# Editing an antibody against acyl carrier protein

The target was bacterial acyl carrier protein: MDAQTLHDKLTGVFRAVFGSDTLTVTDATTAADVEGWDSLAQINLVVGAEEAFAVRFAVAEIRALKDVGGFKALIATKIQAAGR

The starting antibody Fv, numbered sequentially along each chain, was: VH: QVQLQQSDAELVKPGASVKISCKASGYSSGGSIVHWAKQKPEQGLEWIGYIYTFEGIIKYNEKFKGKATLTADKSSSTAYMQLNSLTSEDSAVYFCKRLSFQHWGQGTTLTVSS VL: DIQMTQSPASLSVSVGETVTITCRASENIGFKLAWYQQKQGKSPQLLVYATDELVDGVPSRFSGSGSGTQYSLKINSLQSEDFGSYYCQHIRFTPYTFGGGTRLEIK

A model of the two together, with the target as the first chain:
């Protein structure tokens, strides 16, 4: 999966979680940059990404996420590890 | 917060099909992840599946493959579950919910009676 | 599929008592467990996610704990509004199965 496709799919997950058809994110985007990105929203983002990308994250990996760029890197790593 | 409105209770005969709707009210997103669950009075909750409307991804509990068909209409922010070849074992309350943890619809009671 | 075994199936208790509801998963679910409360005739409401994270507005008398395959919901000093049914659910892998439920009745 190329980087732009991964970014676009993850943006879709963010839009679903925050109920916004216009929300955009960058690699530098953090929880502080998005209104309503509390711990429950973060869990929903992670579970949404697991469903959208057919990957699974450990809770420790979830708790280590700092920004969207790190999230994309984790997703890419999980896709690669699954041989996809 | 988004509220989910499900279609009204249904009373149907065995062998029929029904289509239950789940509409987001207030704000609507063109895409969503919608889960469905079945609850019988004495058997608790069963997870049926989910639909992710942005990507067209659908996952079913194997128990419900062939019984349930999940669809969605992005323009109306409405998800649907069709139940086929109904029997008395399908009599239950069916819930939709947005995302894995968040809001549940009010439930749709299905009664399959001869 | 991951099976969730919830106990007890029902419990009759007095206001002020402490209750514990347990869920055992057939395999490690890595803290990916939620607890729901359901009042009669209503939809389930999320109480706890990720094993021990209380949803905002849930009274502190509720607490979740556990790891691996063993998880618990504890209600300290039970109140009359706490009666109803309680369910656990894992979200590790599809199907996202629920526990069989616990009906909590107030004497």
């Amino acid at each position: 999966m190329d980087a732009q496709t991964l970014h676009d799919k993850l943006t879709g997950v963010f839009r679903a979680v925050f109920g916004s058809d216009t929300l955009t994110v960058t690699d530098a985007t953090t929880a502080a940059d998005v209104e309503g990105w509390d711990s429950l929203a973060q869990i929903n983002l992670v579970v949404g990404a697991e469903e959208a990308f057919a990957v699974r994250f450990a809770v420790a990996e979830i708790r280590a996420l700092k920004d969207v760029g790190g999230f994309k890197a984790l997703i890419a790593t999980k896709i690669q590890a699954a041989g996809r | 917060q988004v509220q989910l409105q499900q279609s009204d209770a249904e009373l149907v005969k065995p062998g029929a099909s029904v289509k239950i709707s789940c509409k987001a009210s207030g704000y609507s997103s063109g895409g969503s992840i919608v889960h469905w669950a079945k609850q019988k009075p004495e058997q608790g909750l069963e997870w049926i599946g989910y639909i992710y409307t942005f990507e067209g991804i659908i996952k079913y509990n194997e128990k419900f493959k062939g019984k349930a068909t999940l669809t969605a209409d992005k323009s109306s922010s409405t998800a649907y579950m069709q139940l086929n070849s109904l029997t008395s074992e399908d009599s239950a309350v069916y819930f939709c919910k947005r995302l894995s943890f968040q809001h549940w619809g009010q439930g749709t009671t299905l009664t399959v009676s001869s | 599929d991951i099976q969730m075994t919830q106990s007890p199936a029902s419990l009759s208790v007095s206001v002020g008592e402490t209750v514990t509801i347990t869920c055992r998963a057939s395999e490690n679910i890595g803290f990916k467990l939620a607890w729901y409360q359901q009042k009669q005739g209503k939809s389930p409401q999320l109480l706890v996610y990720a094993t021990d994270e209380l949803v905002d507005g849930v009274p502190s008398r509720f607490s979740g704990s556990g790891s691996g395959t063993q998880y618990s919901l504890k209600i300290n000093s039970l109140q009359s509004e706490d009666f109803g049914s309680y369910y656990c659910q894992h979200i590790r892998f599809t199907p996202y199965t629920f526990g069989g439920g616990t009906r909590l009745e107030i004497k």

All structures and outcomes here were computed rather than measured, so they are plausible but untested predictions.

1. The first candidate, VH S29N, G30H, H35R and F54T, was predicted to weaken binding. VH R35 formed a salt bridge with target E51, but VH 29 and 30 lost their hydrogen bonds to target D21, and the small VH T54 no longer packed against target G12 and R15. Those losses probably outweighed the new charge pair.

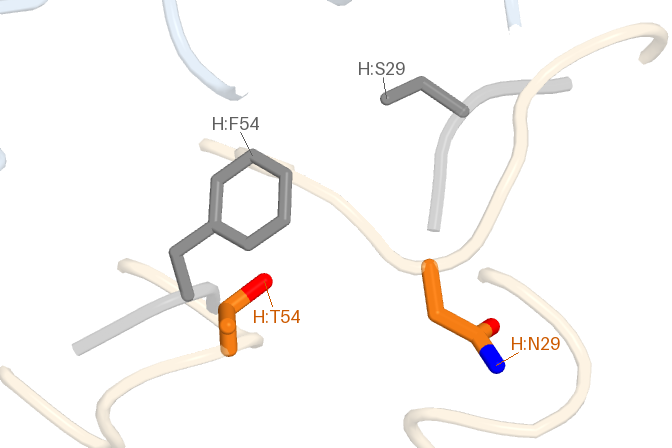
VH S29N and F54T, with the old binder overlaid on the new pose, old side chains gray and new ones orange; target residues, blue in the close-ups, are too distant to appear here. Here and below, any dashes link polar atoms that lie close in one sampled model; the text follows the consensus of the predictions, so the two can differ.

2. With VH L99I and VL G30A, predicted affinity decreased sharply. VH L99 had rested against target V17 and N44, while VL G30 only grazed target V59. Isoleucine branches closer to the backbone than leucine and may have fitted poorly, but the candidate had no reliable pose in which to check.

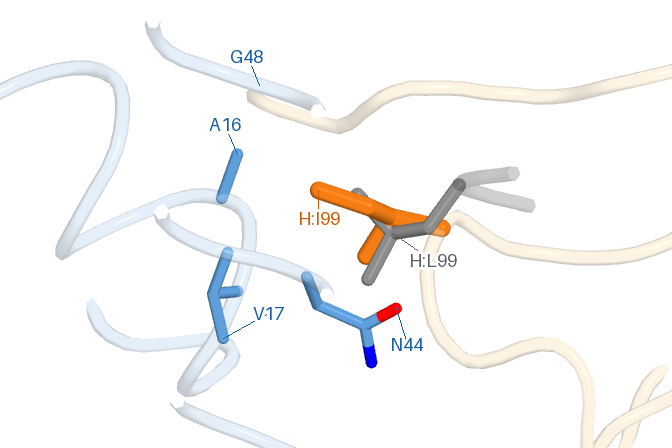
VH L99I with target A16, V17, N44 and G48.

3. VH F101L and VL K32R were predicted to stabilize the complex. In CDR-H3, the leucine reached target L40 as well as I43, a good match of greasy side chains. In CDR-L1, the arginine preserved the lysine's salt bridge to target E50 and hydrogen bond to the target F57 backbone. Either edit may have helped, and both were carried forward in the best design so far.

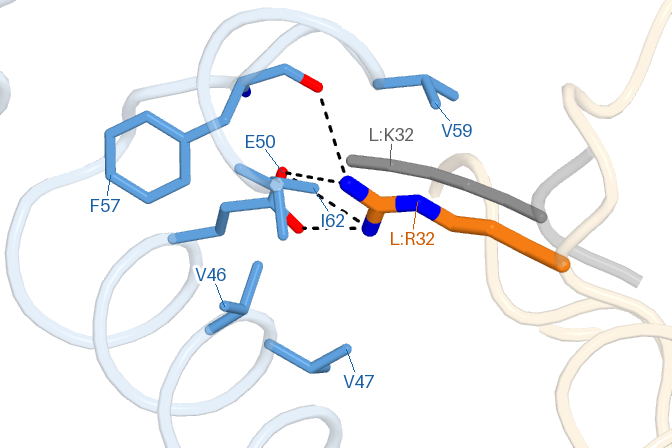
VL K32R with target V47, E50, F57 and V59.

4. VH S28A and G30S left predicted affinity about the same and were not kept. VH A28 hydrogen-bonded to target G19 and D21, backbone to backbone, and VH 30 retained its bond to target D21, although VH S29 lost its own. This stretch of CDR-H1 bound largely through main-chain atoms, which may explain its tolerance of small side chains.

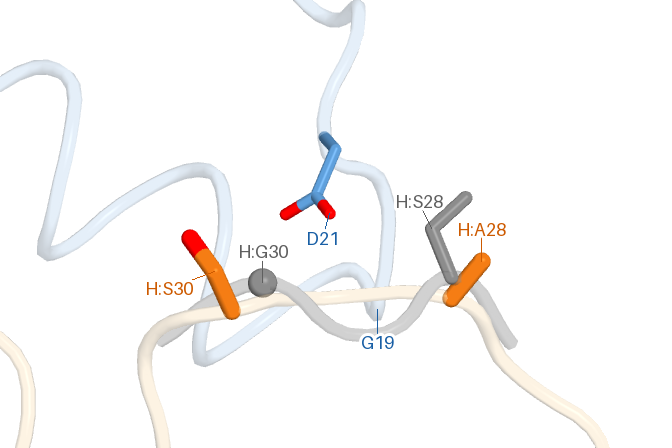
VH S28A and G30S with target G19 and D21.

5. The calculation disfavored VH S28D with L101Y. The tyrosine covered target L40 and I43 as the leucine had, but brought bulk and a polar group to a greasy patch. The aspartate only brushed target G19, and VH S29 lost its hydrogen bond to target D21. An extra negative charge may have been unwelcome near that acidic loop.

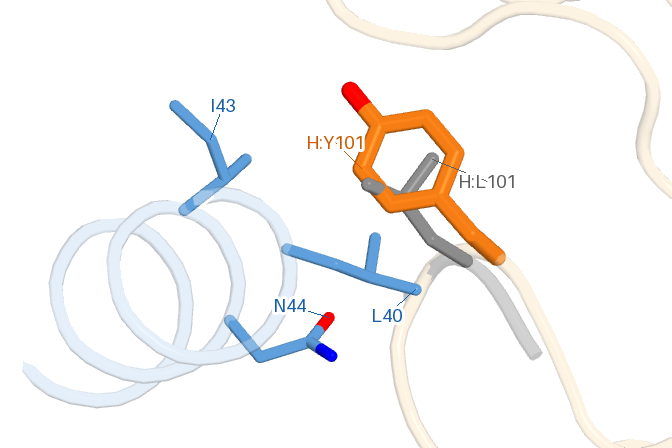
VH L101Y with target L40, I43 and N44.

6. VH S28R and VL R32S were predicted to diminish binding greatly. VH R28 made only glancing contact with target G19 and E35. The short, neutral VL S32 lost both the salt bridge to target E50 and the bond to the target F57 backbone, which seems the likelier cause.

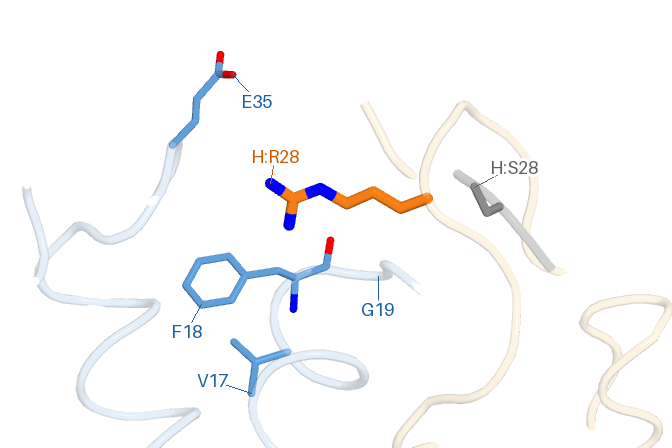
VH S28R with target V17, F18, G19 and E35, the old binder overlaid on the new pose.

7. Combining VH I33L and S100A with VL R32E and I91M was predicted to destabilize the complex. VL E32 put a negative charge beside target E50, presumably turning attraction into repulsion. VH L33 loosened the packing on target A16, and VL M91 hardly reached target V47. VH A100 did pack against target V47, a gain that may have softened the damage.

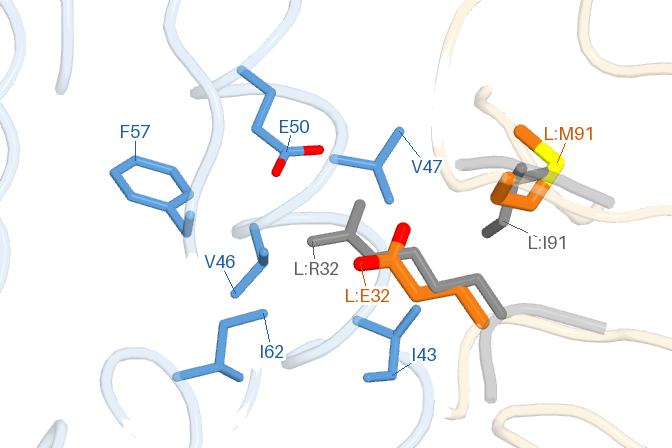
VL R32E and I91M with target I43, V47, E50 and F57.

8. Predicted affinity decreased with VH Y52N and VL I91Y. The new VL tyrosine packed against target I43 and V47, which the isoleucine had only skimmed. In CDR-H2, however, VH N52 gave up the old tyrosine's packing on target V13 and A52 and its hydrogen bonds to the target K9 and V13 backbone. Asparagine was probably too short to span that surface.

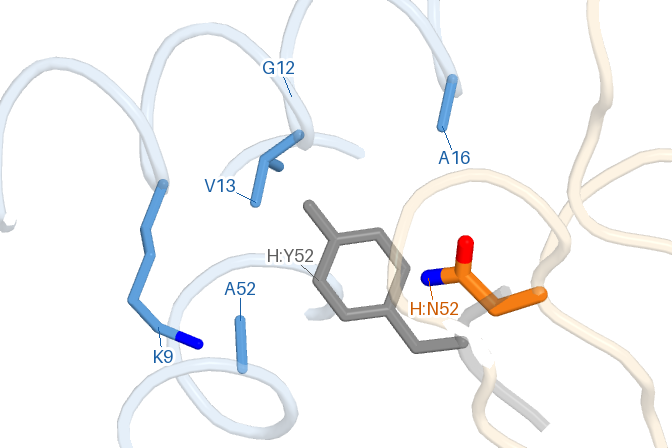
VH Y52N with target K9, V13, A16 and A52.

9. VH G31M and VL Y96S were strongly disfavored by the calculation. The methionine found no lasting partner, and the serine lost the hydrogen bond from VL Y96 to target E51. VH H35 picked up a bond to that glutamate, but apparently could not stand in for the tyrosine.

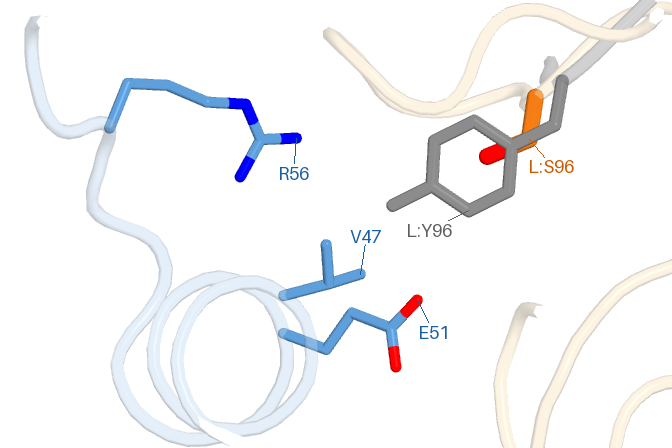
VL Y96S with target V47, E51 and R56.

10. VL G30S and I91L were predicted to weaken binding severely. The original residues had only lightly touched the target, VL G30 at V59 and VL I91 at I43 and V47. No dependable pose emerged, and the contacts did not explain so large an effect.

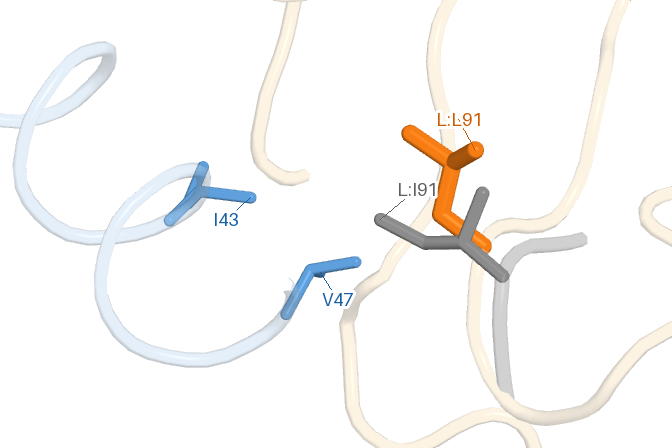
VL I91L with target I43 and V47.

11. VH G31V and VL R92F were predicted to boost binding. The valine made no stable contact, while VL F92 in CDR-L3 gained a backbone hydrogen bond to target R56. Removing a positive charge beside that arginine may have helped, as may the new packing of VH Y52 on target G48 and E51. Both edits joined the best design so far.

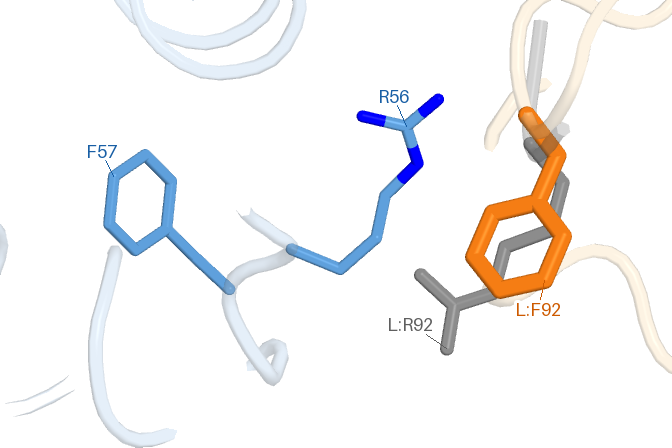
VL R92F with target R56 and F57.

12. The calculation rated VH Y52W, F54Y and E55F with VL I91Y about level with the best design so far, so they were set aside. VH W52 spread onto target V13 and A16, and VL Y91 again covered target I43 and V47. Against that, VH 52 lost its hydrogen bond to target E51, VH Y54 left target V13, and VH F55 traded a salt bridge with target K9 for wider packing. The gains and losses may have cancelled.

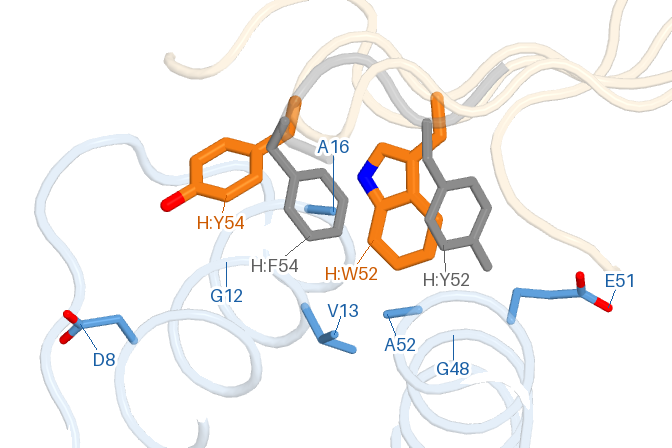
VH Y52W and F54Y with target G12, V13, A16, E51 and A52.

13. VH Y50Q and L99G with VL F92L and Y96R were predicted to destabilize the complex markedly. VH G99 had no side chain to cover target V17 and N44, and VL L92 touched target R56 without the former hydrogen bond. VL R96 formed a salt bridge with target E51, but both tyrosines that had packed against it were gone. As in candidate 1, pairing that charge did not rescue the design.

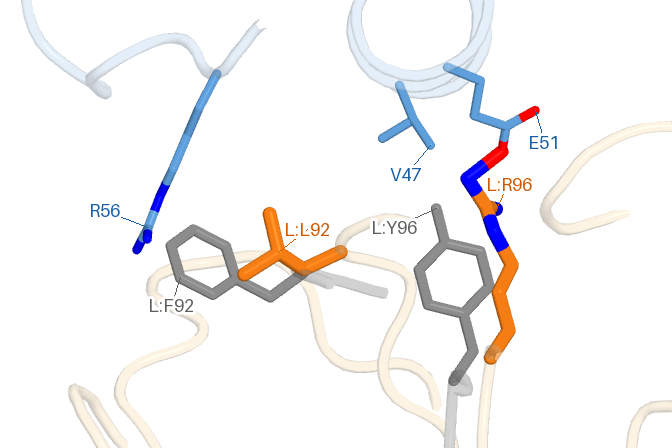
VL Y96R and F92L with target V47, E51 and R56.

14. VH S28P and F54Y were predicted to diminish binding. The proline leaned on target D21 where the serine had hydrogen-bonded, and VH Y54 kept target G12 but lost V13. Proline stiffens a loop and lacks a backbone NH, which may suit CDR-H1 poorly, though its effect was not isolated.

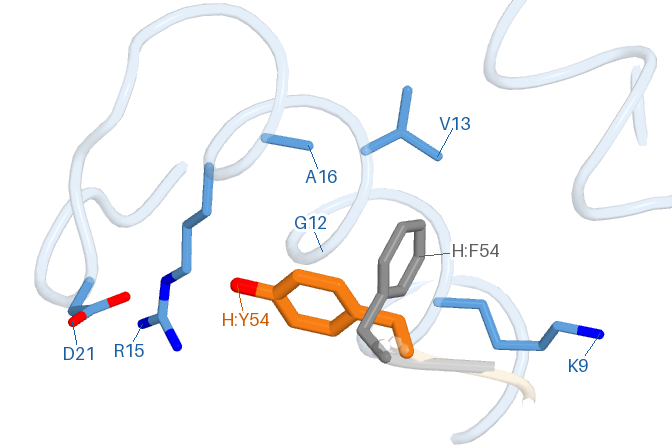
VH F54Y with target G12, V13, R15 and A16.

15. With VH I57R and L101I, predicted affinity decreased. VH R57 still packed on target A52 and added a hydrogen bond to the target E51 backbone, while VH I101 stayed on target L40. These contacts offered no clear reason for the decline.

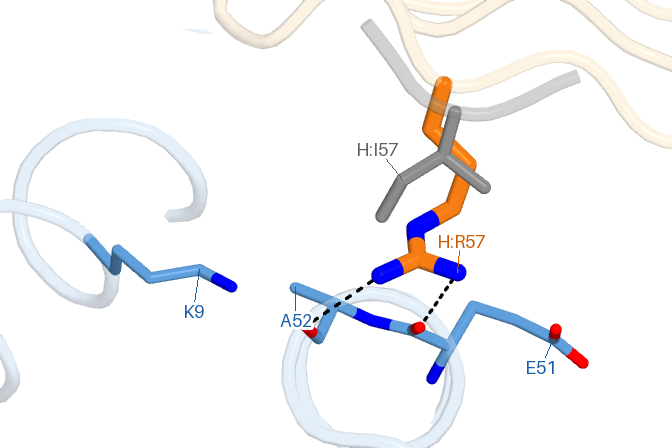
VH I57R with target K9, E51 and A52.

16. The calculation heavily disfavored VH Y27V, H35F, Y52R and I57P. Previously, VH Y27 had lain against target G19, VH H35 had grazed target E51, and VH Y52 and I57 had shared target A52. With no trustworthy pose and so much changed at once, no single edit could be blamed.

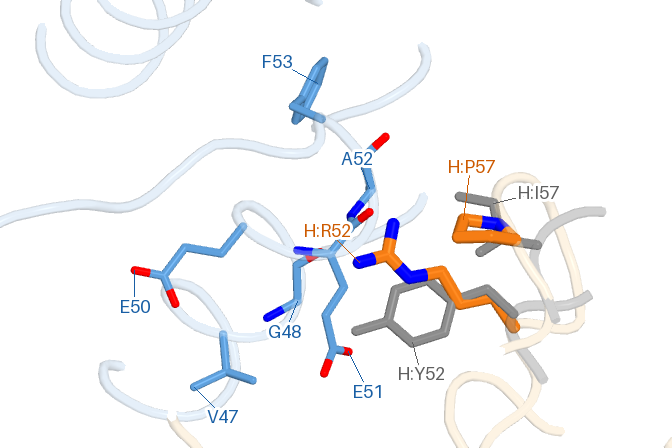
VH Y52R and I57P, overlaid on the earlier design's pose, with target G48, E51 and A52.

17. VH S28G with VL F92I, F93L and Y96V was predicted to weaken binding greatly. The pose shifted, and VH G28 lost the hydrogen bond to target D21. VL I92 packed on target R56 without the backbone bond, VL L93 let go of that arginine, and VL V96 lost target E51. The aromatic rings of CDR-L3 probably offered reach and flat surfaces that these smaller residues lacked.

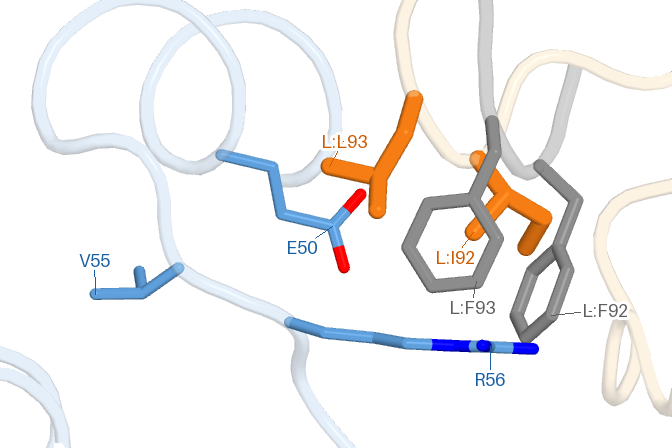
VL F92I and F93L with target E50, V55 and R56.

18. VH F54Y and S100I with VL G30D and I91F were predicted to strengthen binding, and all were kept. VH I100 packed on target V47 and VL F91 on target I43 and V47, plausibly burying a greasy patch that the old residues had only skimmed. VL D30 added a hydrogen bond to the target V59 backbone. VH Y54 retained only target G12, and its mixed history in candidates 12 and 14 left its contribution uncertain.

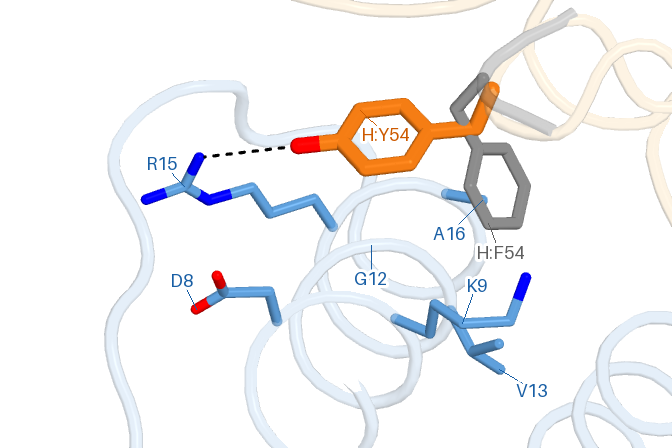
VH F54Y with target K9, G12, V13 and R15.

Candidate 18 was the best overall, with a confidently modelled interface and much stronger predicted binding than the start. It carried VH G31V, F54Y, S100I and F101L, and VL G30D, K32R, I91F and R92F.

Its sequence was: VH: QVQLQQSDAELVKPGASVKISCKASGYSSGVSIVHWAKQKPEQGLEWIGYIYTYEGIIKYNEKFKGKATLTADKSSSTAYMQLNSLTSEDSAVYFCKRLILQHWGQGTTLTVSS VL: DIQMTQSPASLSVSVGETVTITCRASENIDFRLAWYQQKQGKSPQLLVYATDELVDGVPSRFSGSGSGTQYSLKINSLQSEDFGSYYCQHFFFTPYTFGGGTRLEIK

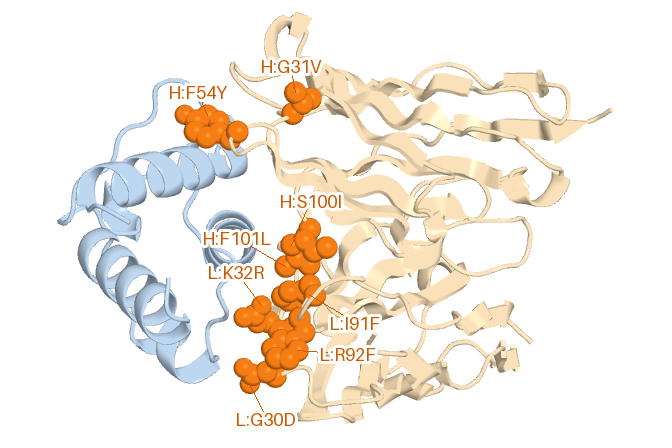
The final complex, with the target pale blue, the binder pale orange and side chains that differ from the start as orange spheres.

For this target, the predictions favor a hydrophobic center, though edits always came in groups and each preference is an inference. Leucine at VH 99 covers target V17 and N44, while VH I100, VH L101, VL F91 and the unedited VL Y49 share target L40, I43 and V47. Around that center, the predictions favor a positive side chain at VL 32 for target E50, tyrosine at VL 96 for target E51, and aromatic rings at VL 92 and 93 beside target R56. CDR-H2 fared best with aromatics at VH 52 and 54, near target G12, V13 and A52, and CDR-H1 with small residues at VH 28 to 30 along target G19 to D21.

The predictions argue against removing the positive charge at VL 32, replacing VH L99 or VL Y96, shrinking the CDR-H2 aromatics, and placing charge or proline at VH 28. They also caution against giving up established packing for a new salt bridge to target E51.